Side-chain edits in a nanobody directed at a cyanobacterial PadR domain

The target was the PadR N-terminal domain-containing transcription regulator from Cyanophyceae, with the sequence MKCTLNQYCPDSGGDQNPNNGGNPHVINSAEPVSRAVPKPVSITPNEELVLLSLQNKELYGLQIIESIADASGGHRKLRIGSLYPTLHSLEEKGLIKSRWGDERPDDRGGARRRYYHLTQLGERTISSIQEFRHNLLHWKPV

The starting binder was a nanobody of 113 residues: QVQLQESGGGLVQAGGSLRLSCAASGNIKSDYDSGWYRQAPGKEREFVAAILGNGQTYYADSVKGRFTISRDNAKNTVYLQMNSLKPEDTAVYYCASMDSGYWGQGTQVTVSS

Structure prediction before any mutation:
């Protein structure tokens, strides 16, 4: 049988070696190289929301809650009891850092606020997730 | 040096009351966002109550109406008043300076039936 310019050649030459078909996975021959993209840092849905909220911003805890609620039109809320465990986990993972605000310690009626921002690793982590979503959205079958 | 020290835990009969204290020291201030979490054996740590720097308070549904969080900034201390205690309130209670990410070492609360 002969391939033409516009024809797929499905004849006996389309040989998938039956032995290979029944054997261990093809992946055994092409394991990703060790310098391939490292496994991403594992993050929870709440952690992802916090990372997104901090892109190009430095926010304190209530602002993070407010930004997530506002962005979802009130349909998604990060509860106060979840906020700080989520922030702690992100700091342990090295994805965010914090600093105290510039309020003077003796200011009346005002409490200092702790502001959070992305680290370089946090920036890369959220950018990788956004890139994956973009690639998935634009994926086309062959 | 310990920066958050819990006290006031112990054994109490169901229906009883306890008051937990969390004394902050060093750079940790009680007028920062502060809270209490608890962990029962074999369970994940869960939120109990918070008091924010602006004075707003928040409670887990399981403790609303029974527990009250407060603070005394002159003593640099946060309190959890626990009333109408139930056996399911049995846990190690952790004070948290929520903005700073520090935890105390915990105090055991045991509620006997």

The site combined a helical surface of the target (Leu62, Ile80, Gly81, Tyr84, Pro85) with neighbouring strands (Trp100, Arg114, Tyr116). The binder's framework residues Tyr37 and Phe47 and its CDR2 loop covered the helical part, while CDR1 and CDR3 met Tyr84 and the strands. All structures and changes in binding were predicted by computation, and none was confirmed by measurement. Numbering is sequential along each chain, not by an antibody scheme. Edited residues are always the binder's, and their contact partners the target's.

The first mutant, Met98→Leu, altered a CDR3 residue that packed on target Tyr84. The predicted result was poorer binding than the starting design, which remained the current lead. No reliable pose emerged, leaving the cause unclear.

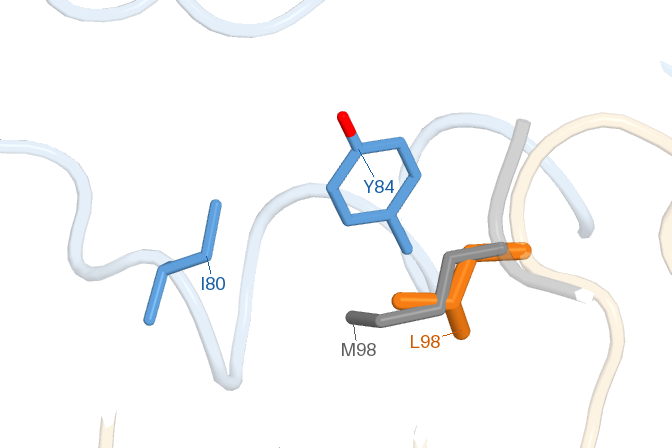
Met98→Leu near target Ile80 and Tyr84, with the old side chain in gray, the new in orange and target residues in blue. Dashes in these pictures mark polar contacts in a single prediction; a bond that most other predictions lack is treated as absent in the text.

In Asp31→Met/Gln56→Met/Met98→Leu/Asp99→Met, the first two residues had only grazed target Ala111 and Leu62, and Met98 lay on Tyr84. Asp99 had hydrogen-bonded to Tyr84 and, through its backbone, to Arg114 and Tyr116, besides packing on Trp100. For this binder, the set was predicted to hinder binding. The pose was uncertain, and no single edit could be blamed.

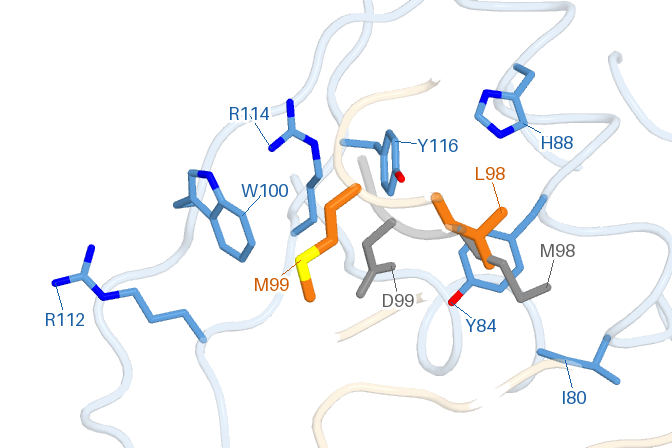
Asp99→Met and Met98→Leu with target Tyr84, Trp100, Arg114 and Tyr116.

Tyr32→Trp/Ser100→Tyr enlarged a CDR1 residue resting on target Trp100 and a CDR3 residue brushing Trp100 and Arg114. In the prediction, this mutant looked like a step backward. Crowding around Trp100 was possible, but no dependable pose supported that reading.

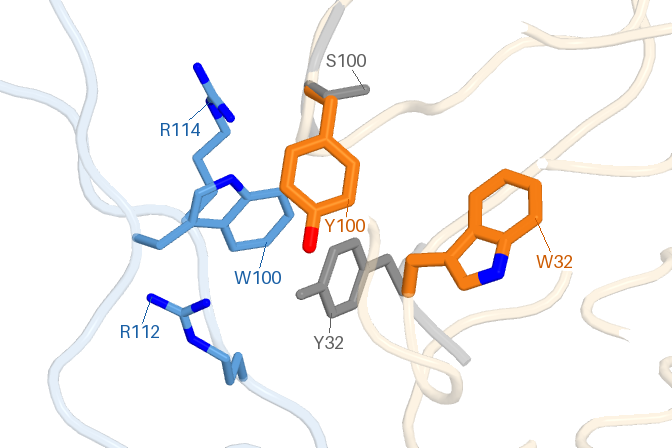
Ser100→Tyr and Tyr32→Trp, laid onto the earlier pose, with target Trp100, Arg112 and Arg114.

Gly53→Ser/Asn54→Tyr changed CDR2, where Gly53 had skimmed target Ala111, and Asn54 had skimmed Leu62 and Arg113. Owing to this pair, the modelled complex strengthened, and the mutant became the current lead. In a shifted pose, Tyr54 packed on Ala111 and Arg113, while Ser53 lay lightly against the same loop. An aromatic ring can lie along an arginine side chain, which plausibly contributed.

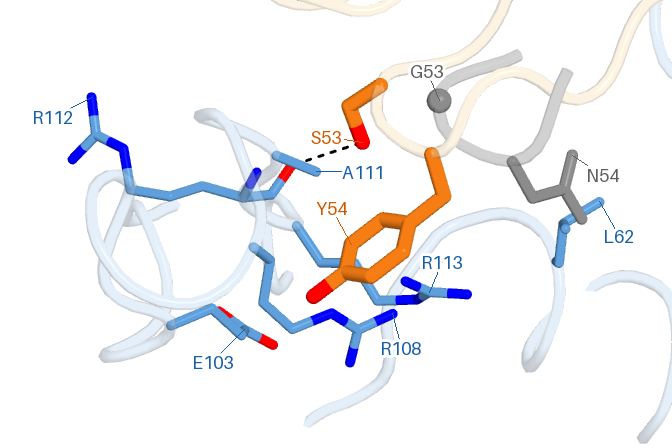
Asn54→Tyr and Gly53→Ser beside target Ala111, Arg112 and Arg113.

Leu52→Glu/Tyr58→Asp replaced CDR2 residues that both packed on target Ile80, with Leu52 also on Leu62. The computed outcome was a large regression from the current lead. No trustworthy pose was found, probably because carboxylates are costly to bury against aliphatic side chains.

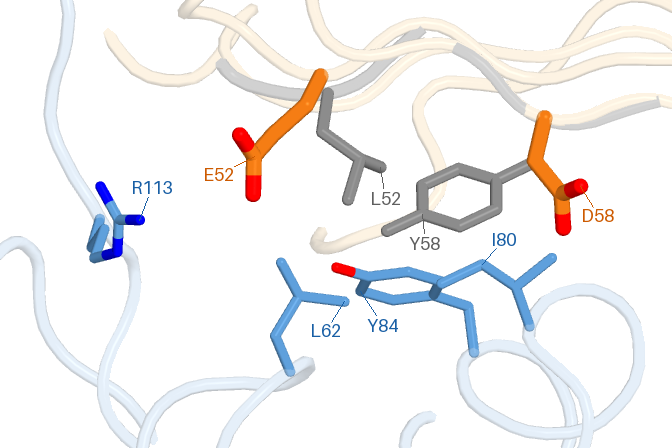
Tyr58→Asp and Leu52→Glu, laid onto the earlier pose, near target Leu62 and Ile80.

Asp99→Ile/Gly101→Met addressed CDR3, where Asp99 now packed on target Trp100 and Arg114 and the Gly101 backbone hydrogen-bonded to His88. Against the target, this mutant was predicted to outperform the current lead, and it took over. Ile99 added packing on Tyr84, and Met101 spread across Tyr84, Pro85 and His88. As the pose moved, binder Ser30 and Asp31 replaced Tyr32 on Trp100, and Asp33 lost its packing on Tyr84. Wider nonpolar coverage of the helix was the likely benefit.

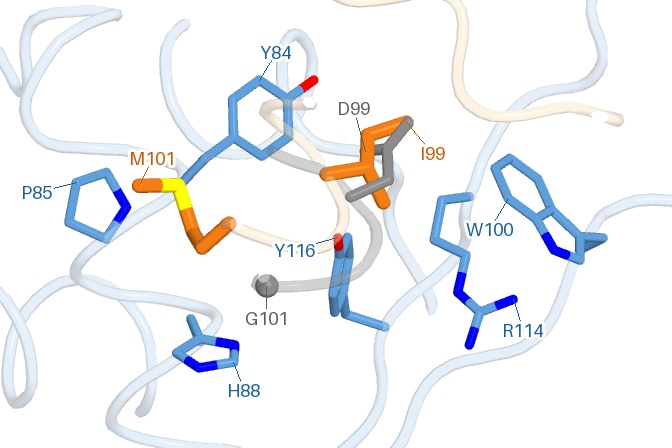
Asp99→Ile and Gly101→Met with target Tyr84, Pro85, His88 and Trp100.

Ile99→Val/Met101→Ala shortened both of those side chains, which shared target Tyr84. The prediction was much poorer binding. The pose shifted, with Val99 keeping Trp100 and Arg114 but losing Tyr84, and Ala101 only grazing His88 and Glu92. Side-chain reach apparently mattered at one or both positions.

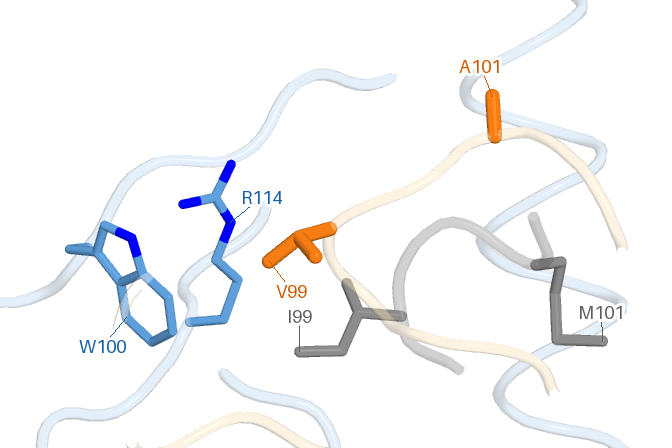
Ile99→Val and Met101→Ala near target Trp100 and Arg114, with the old binder laid onto the new pose.

Met98→Trp put an indole where methionine had packed on target Tyr84. For this binder, the edit was expected to hinder binding. Trp98 still met Tyr84, but the pose changed: binder Ile99 left Tyr84 and Ser30 and Asp31 left Trp100, while Tyr32 and Asp33 regained their earlier packing. The ring may have been too bulky.

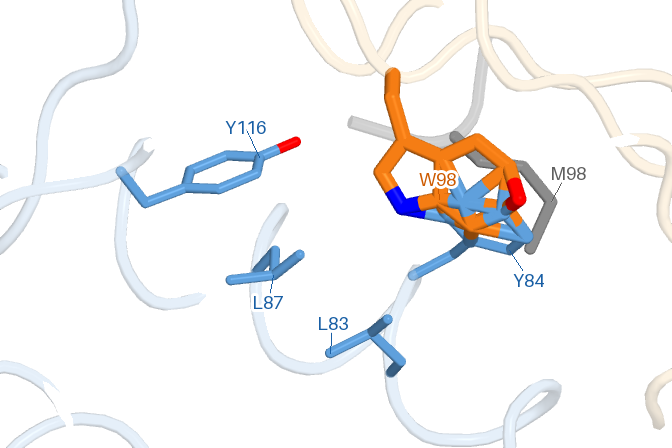
Met98→Trp among target Leu83, Tyr84, Leu87 and Tyr116, with the old binder laid onto the new pose.

Ser30→Leu/Asp31→Ser/Tyr54→Asp/Ile99→Gln altered two residues on target Trp100, the ring on Arg113, and the isoleucine on Tyr84, Trp100 and Arg114. As modelled, this mutant looked like a long step backward. In a shifted pose, Leu30 and Ser31 made no lasting contact, Asp54 formed a salt bridge with Arg113, and Gln99 kept the isoleucine's partners. Lost packing in CDR1 or CDR2 could have been responsible.

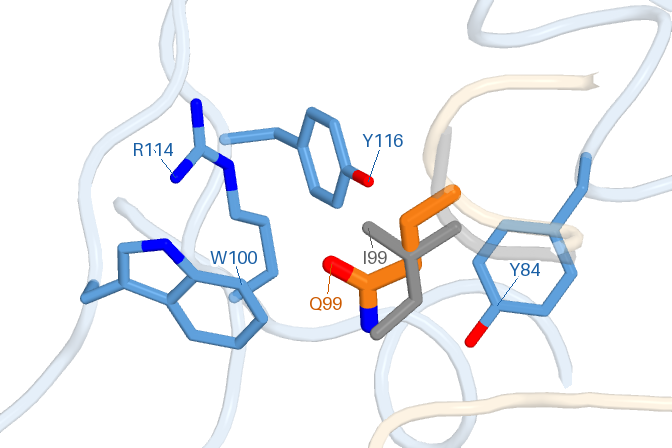
Ile99→Gln with target Tyr84, Trp100, Arg114 and Tyr116.

Tyr32→Phe removed the hydroxyl from a residue that by then only brushed target Gly109 and Gly110. With this edit, predicted binding stayed about as before, and the current lead was kept. Phe32 made no steady contact, and binder Asp31 slipped off Trp100. The hydroxyl seemed to contribute little.

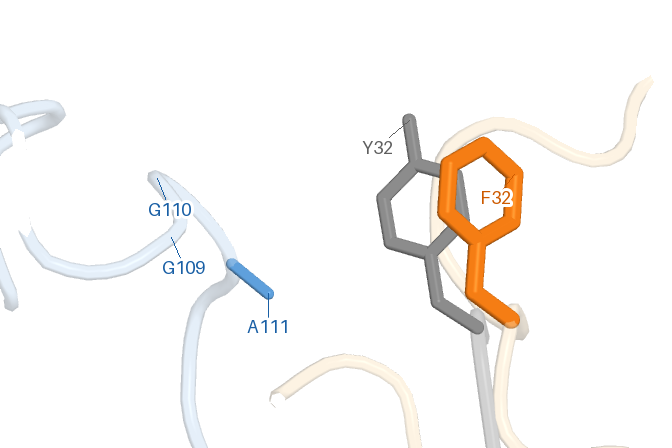
Tyr32→Phe beside target Gly109, Gly110 and Ala111.

Tyr58→Leu exchanged the ring on target Ile80 for an aliphatic side chain. The computed outcome was a regression from the current lead. Leu58 still packed on Ile80, and the binder gained contacts with Tyr84 and the Arg112 backbone while Asp31 left Trp100. These changes did not explain the decline, although a broad ring may cover this patch better.

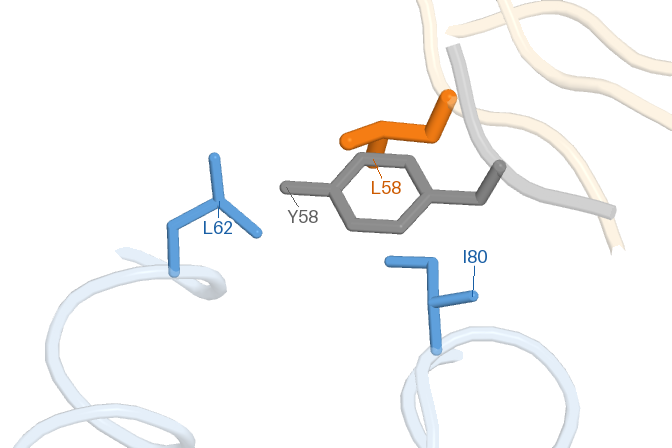
Tyr58→Leu with target Leu62 and Ile80.

Tyr32→Asp placed an acid where the ring had skimmed target Gly109 and Gly110. Against the target, the mutant was predicted to perform better, and it became the current lead. Asp32 formed a salt bridge with Arg112 and packed on Trp100 in place of binder Ser30 and Asp31. Binder Asp33 and Leu52 settled on Tyr84, and Ser53 hydrogen-bonded to the Arg112 backbone. Because those three gains had also accompanied Tyr58→Leu, Asp32's own contacts were the likelier cause.

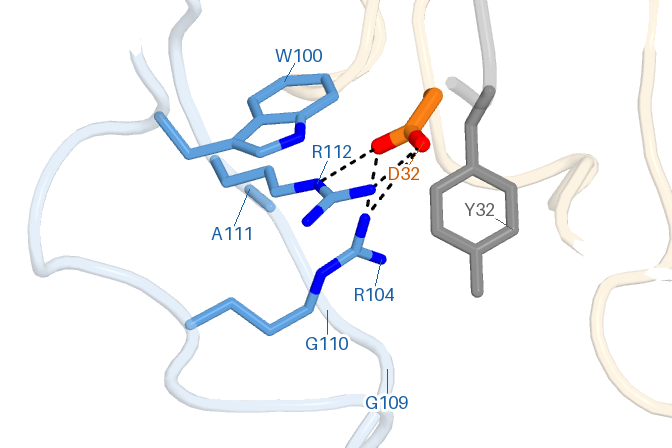
Tyr32→Asp with target Trp100, Arg104 and Arg112.

Gln56→Arg/Ile99→Arg introduced positive charges at a residue grazing target Leu62 and Arg113 and at one packed on Tyr84, Trp100 and Arg114. The predicted result was far poorer binding. No credible pose remained, and repulsion from the target's arginines was a reasonable guess.

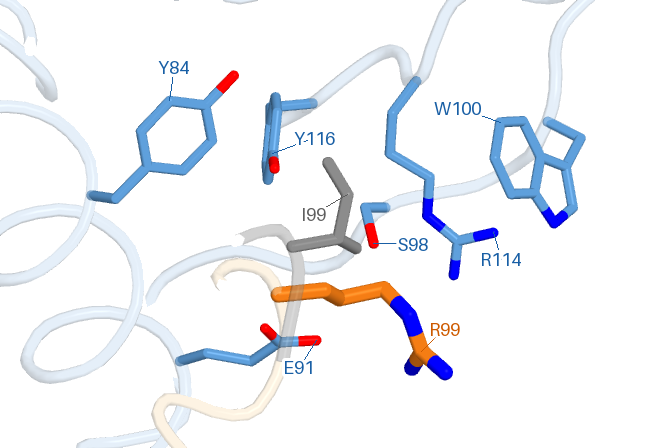
Ile99→Arg near target Tyr84, Trp100 and Arg114.

In Asp31→Ser/Tyr54→Asp, Asp31 had hydrogen-bonded to the backbone of target Gly110, while Tyr54 had packed along Ala111 to Arg113 and hydrogen-bonded to Arg113. For this binder, the pair was predicted to hinder binding severely. Ser31 lost steady contact and Asp54 retained only a salt bridge with Arg113, which suggested that the loop was less well held.

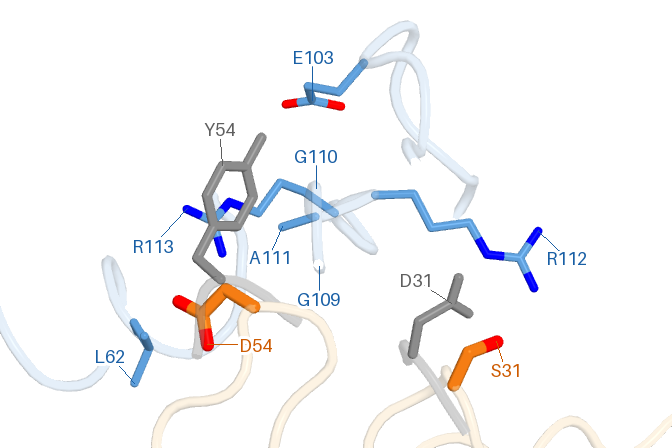
Tyr54→Asp and Asp31→Ser along the target loop from Gly109 to Arg113.

Asp32→Thr/Tyr54→Arg replaced the acid on target Trp100 and Arg112 and the ring lying along Ala111 to Arg113. This mutant looked like a step backward in the prediction. Thr32 lost contact, as did binder Ser53 with the Arg112 backbone. Arg54 packed on Gly110 and Arg113 and hydrogen-bonded to the Ala111 backbone, but brought its charge close to Arg113. Either the missing salt bridge or repulsion might have accounted for the decline.

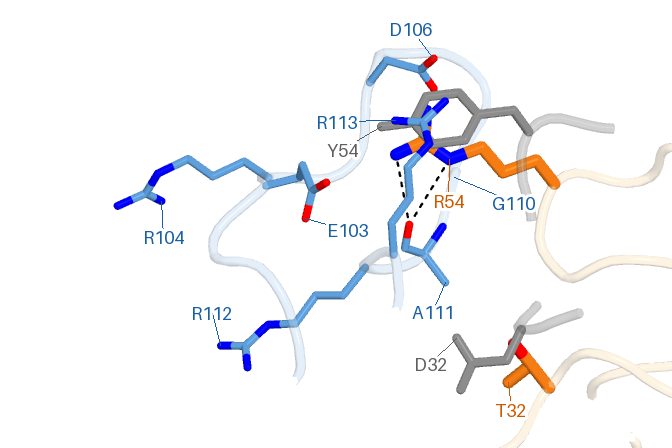
Tyr54→Arg and Asp32→Thr with target Ala111, Arg112 and Arg113.

Gln56→Ser shortened a CDR2 residue in marginal contact with target Leu62 and Arg113. Owing to this edit, the modelled complex weakened. Ser56 had no steady partner, so even that light contact may have been useful.

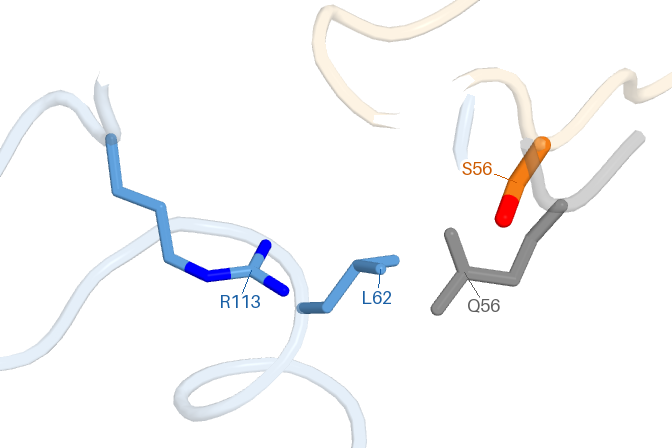
Gln56→Ser near target Leu62 and Arg113.

Tyr54→Asp was then made alone, replacing the ring on target Ala111, Arg112 and Arg113. The computed outcome was a large regression from the current lead. Asp54 again paired with Arg113, but the pose shifted and binder Asp32 lost its salt bridge with Arg112. One ion pair apparently could not replace the ring's packing, which may also have explained the earlier Asp54 mutants.

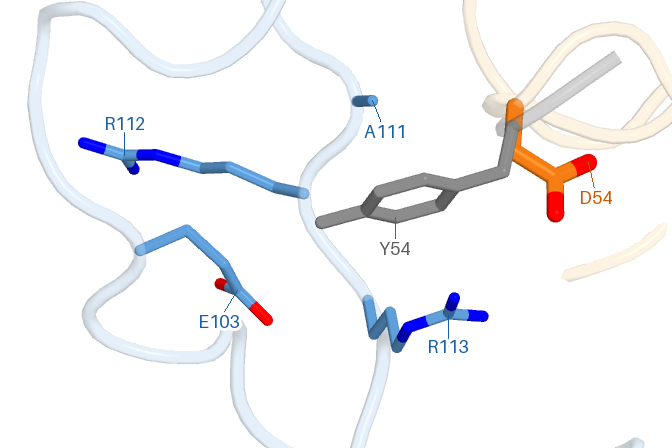
Tyr54→Asp with target Glu103, Ala111, Arg112 and Arg113.

In Lys29→Arg/Tyr58→Phe/Met98→Leu/Ser100→Gly, Lys29 had lacked a steady partner, Tyr58 had packed on target Leu62 and Ile80, Met98 had packed on Tyr84, and the Ser100 backbone had hydrogen-bonded to His88. Against the target, this mutant was predicted to perform better, and it became the current lead. Arg29 packed on Arg112 and hydrogen-bonded to the Gly110 backbone, despite like charges nearby at Arg104 and Arg112. The other three kept their predecessors' contacts. No edit could be credited alone, although Leu98, unfavourable in the starting design, was at least tolerated here.

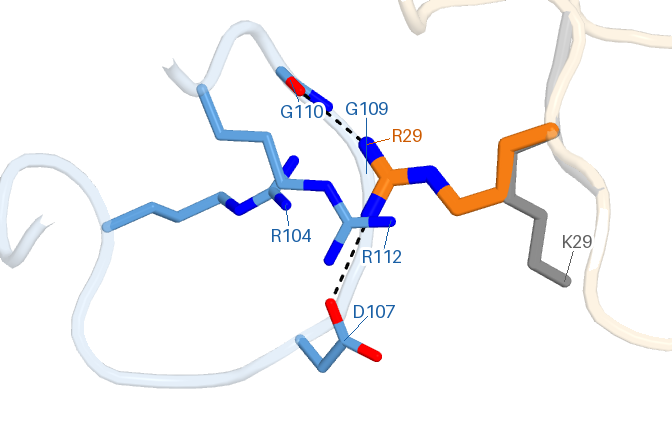
Lys29→Arg near target Arg104, Gly110 and Arg112, with the old binder laid onto the new pose.

That mutant was the best overall, with a confidently modelled interface and far better predicted binding than the start. It carried Lys29→Arg/Tyr32→Asp/Gly53→Ser/Asn54→Tyr/Tyr58→Phe/Met98→Leu/Asp99→Ile/Ser100→Gly/Gly101→Met, giving the sequence QVQLQESGGGLVQAGGSLRLSCAASGNIRSDDDSGWYRQAPGKEREFVAAILSYGQTFYADSVKGRFTISRDNAKNTVYLQMNSLKPEDTAVYYCASLIGMYWGQGTQVTVSS

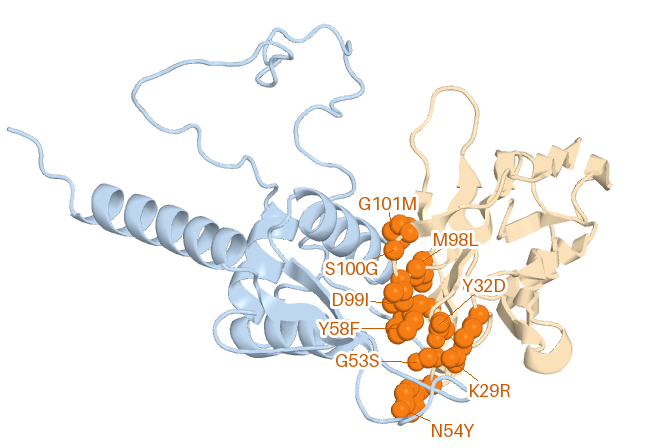
The whole final complex, with the target in pale blue, the binder in pale orange and side chains that differ from the start as orange spheres.

The predictions favoured nonpolar coverage of the target's helical surface: binder Leu52 and an aromatic residue at 58 over Leu62 and Ile80, methionine or leucine at 98 on Tyr84, and a long side chain at 101 across Tyr84, Pro85 and His88. Binder Ile99 suited target Trp100 and Arg114. The unedited Asp33, Tyr37 and Phe47 completed the helical contacts, and Asp61 paired with target Arg79. On the arginine-rich loop, the models favoured an acid at binder position 32 for Arg112, tyrosine at 54 along Arg113, and backbone hydrogen bonds from Arg29, Asp31 and Ser53.

As single edits, Asp54, Ser56, Leu58 and Trp98 were disfavoured. So were combinations that put acids at 52 and 58, put arginines at 56 and 99, or shortened 99 and 101. Charge complementarity was predicted to help where it accompanied packing, but not where it replaced it.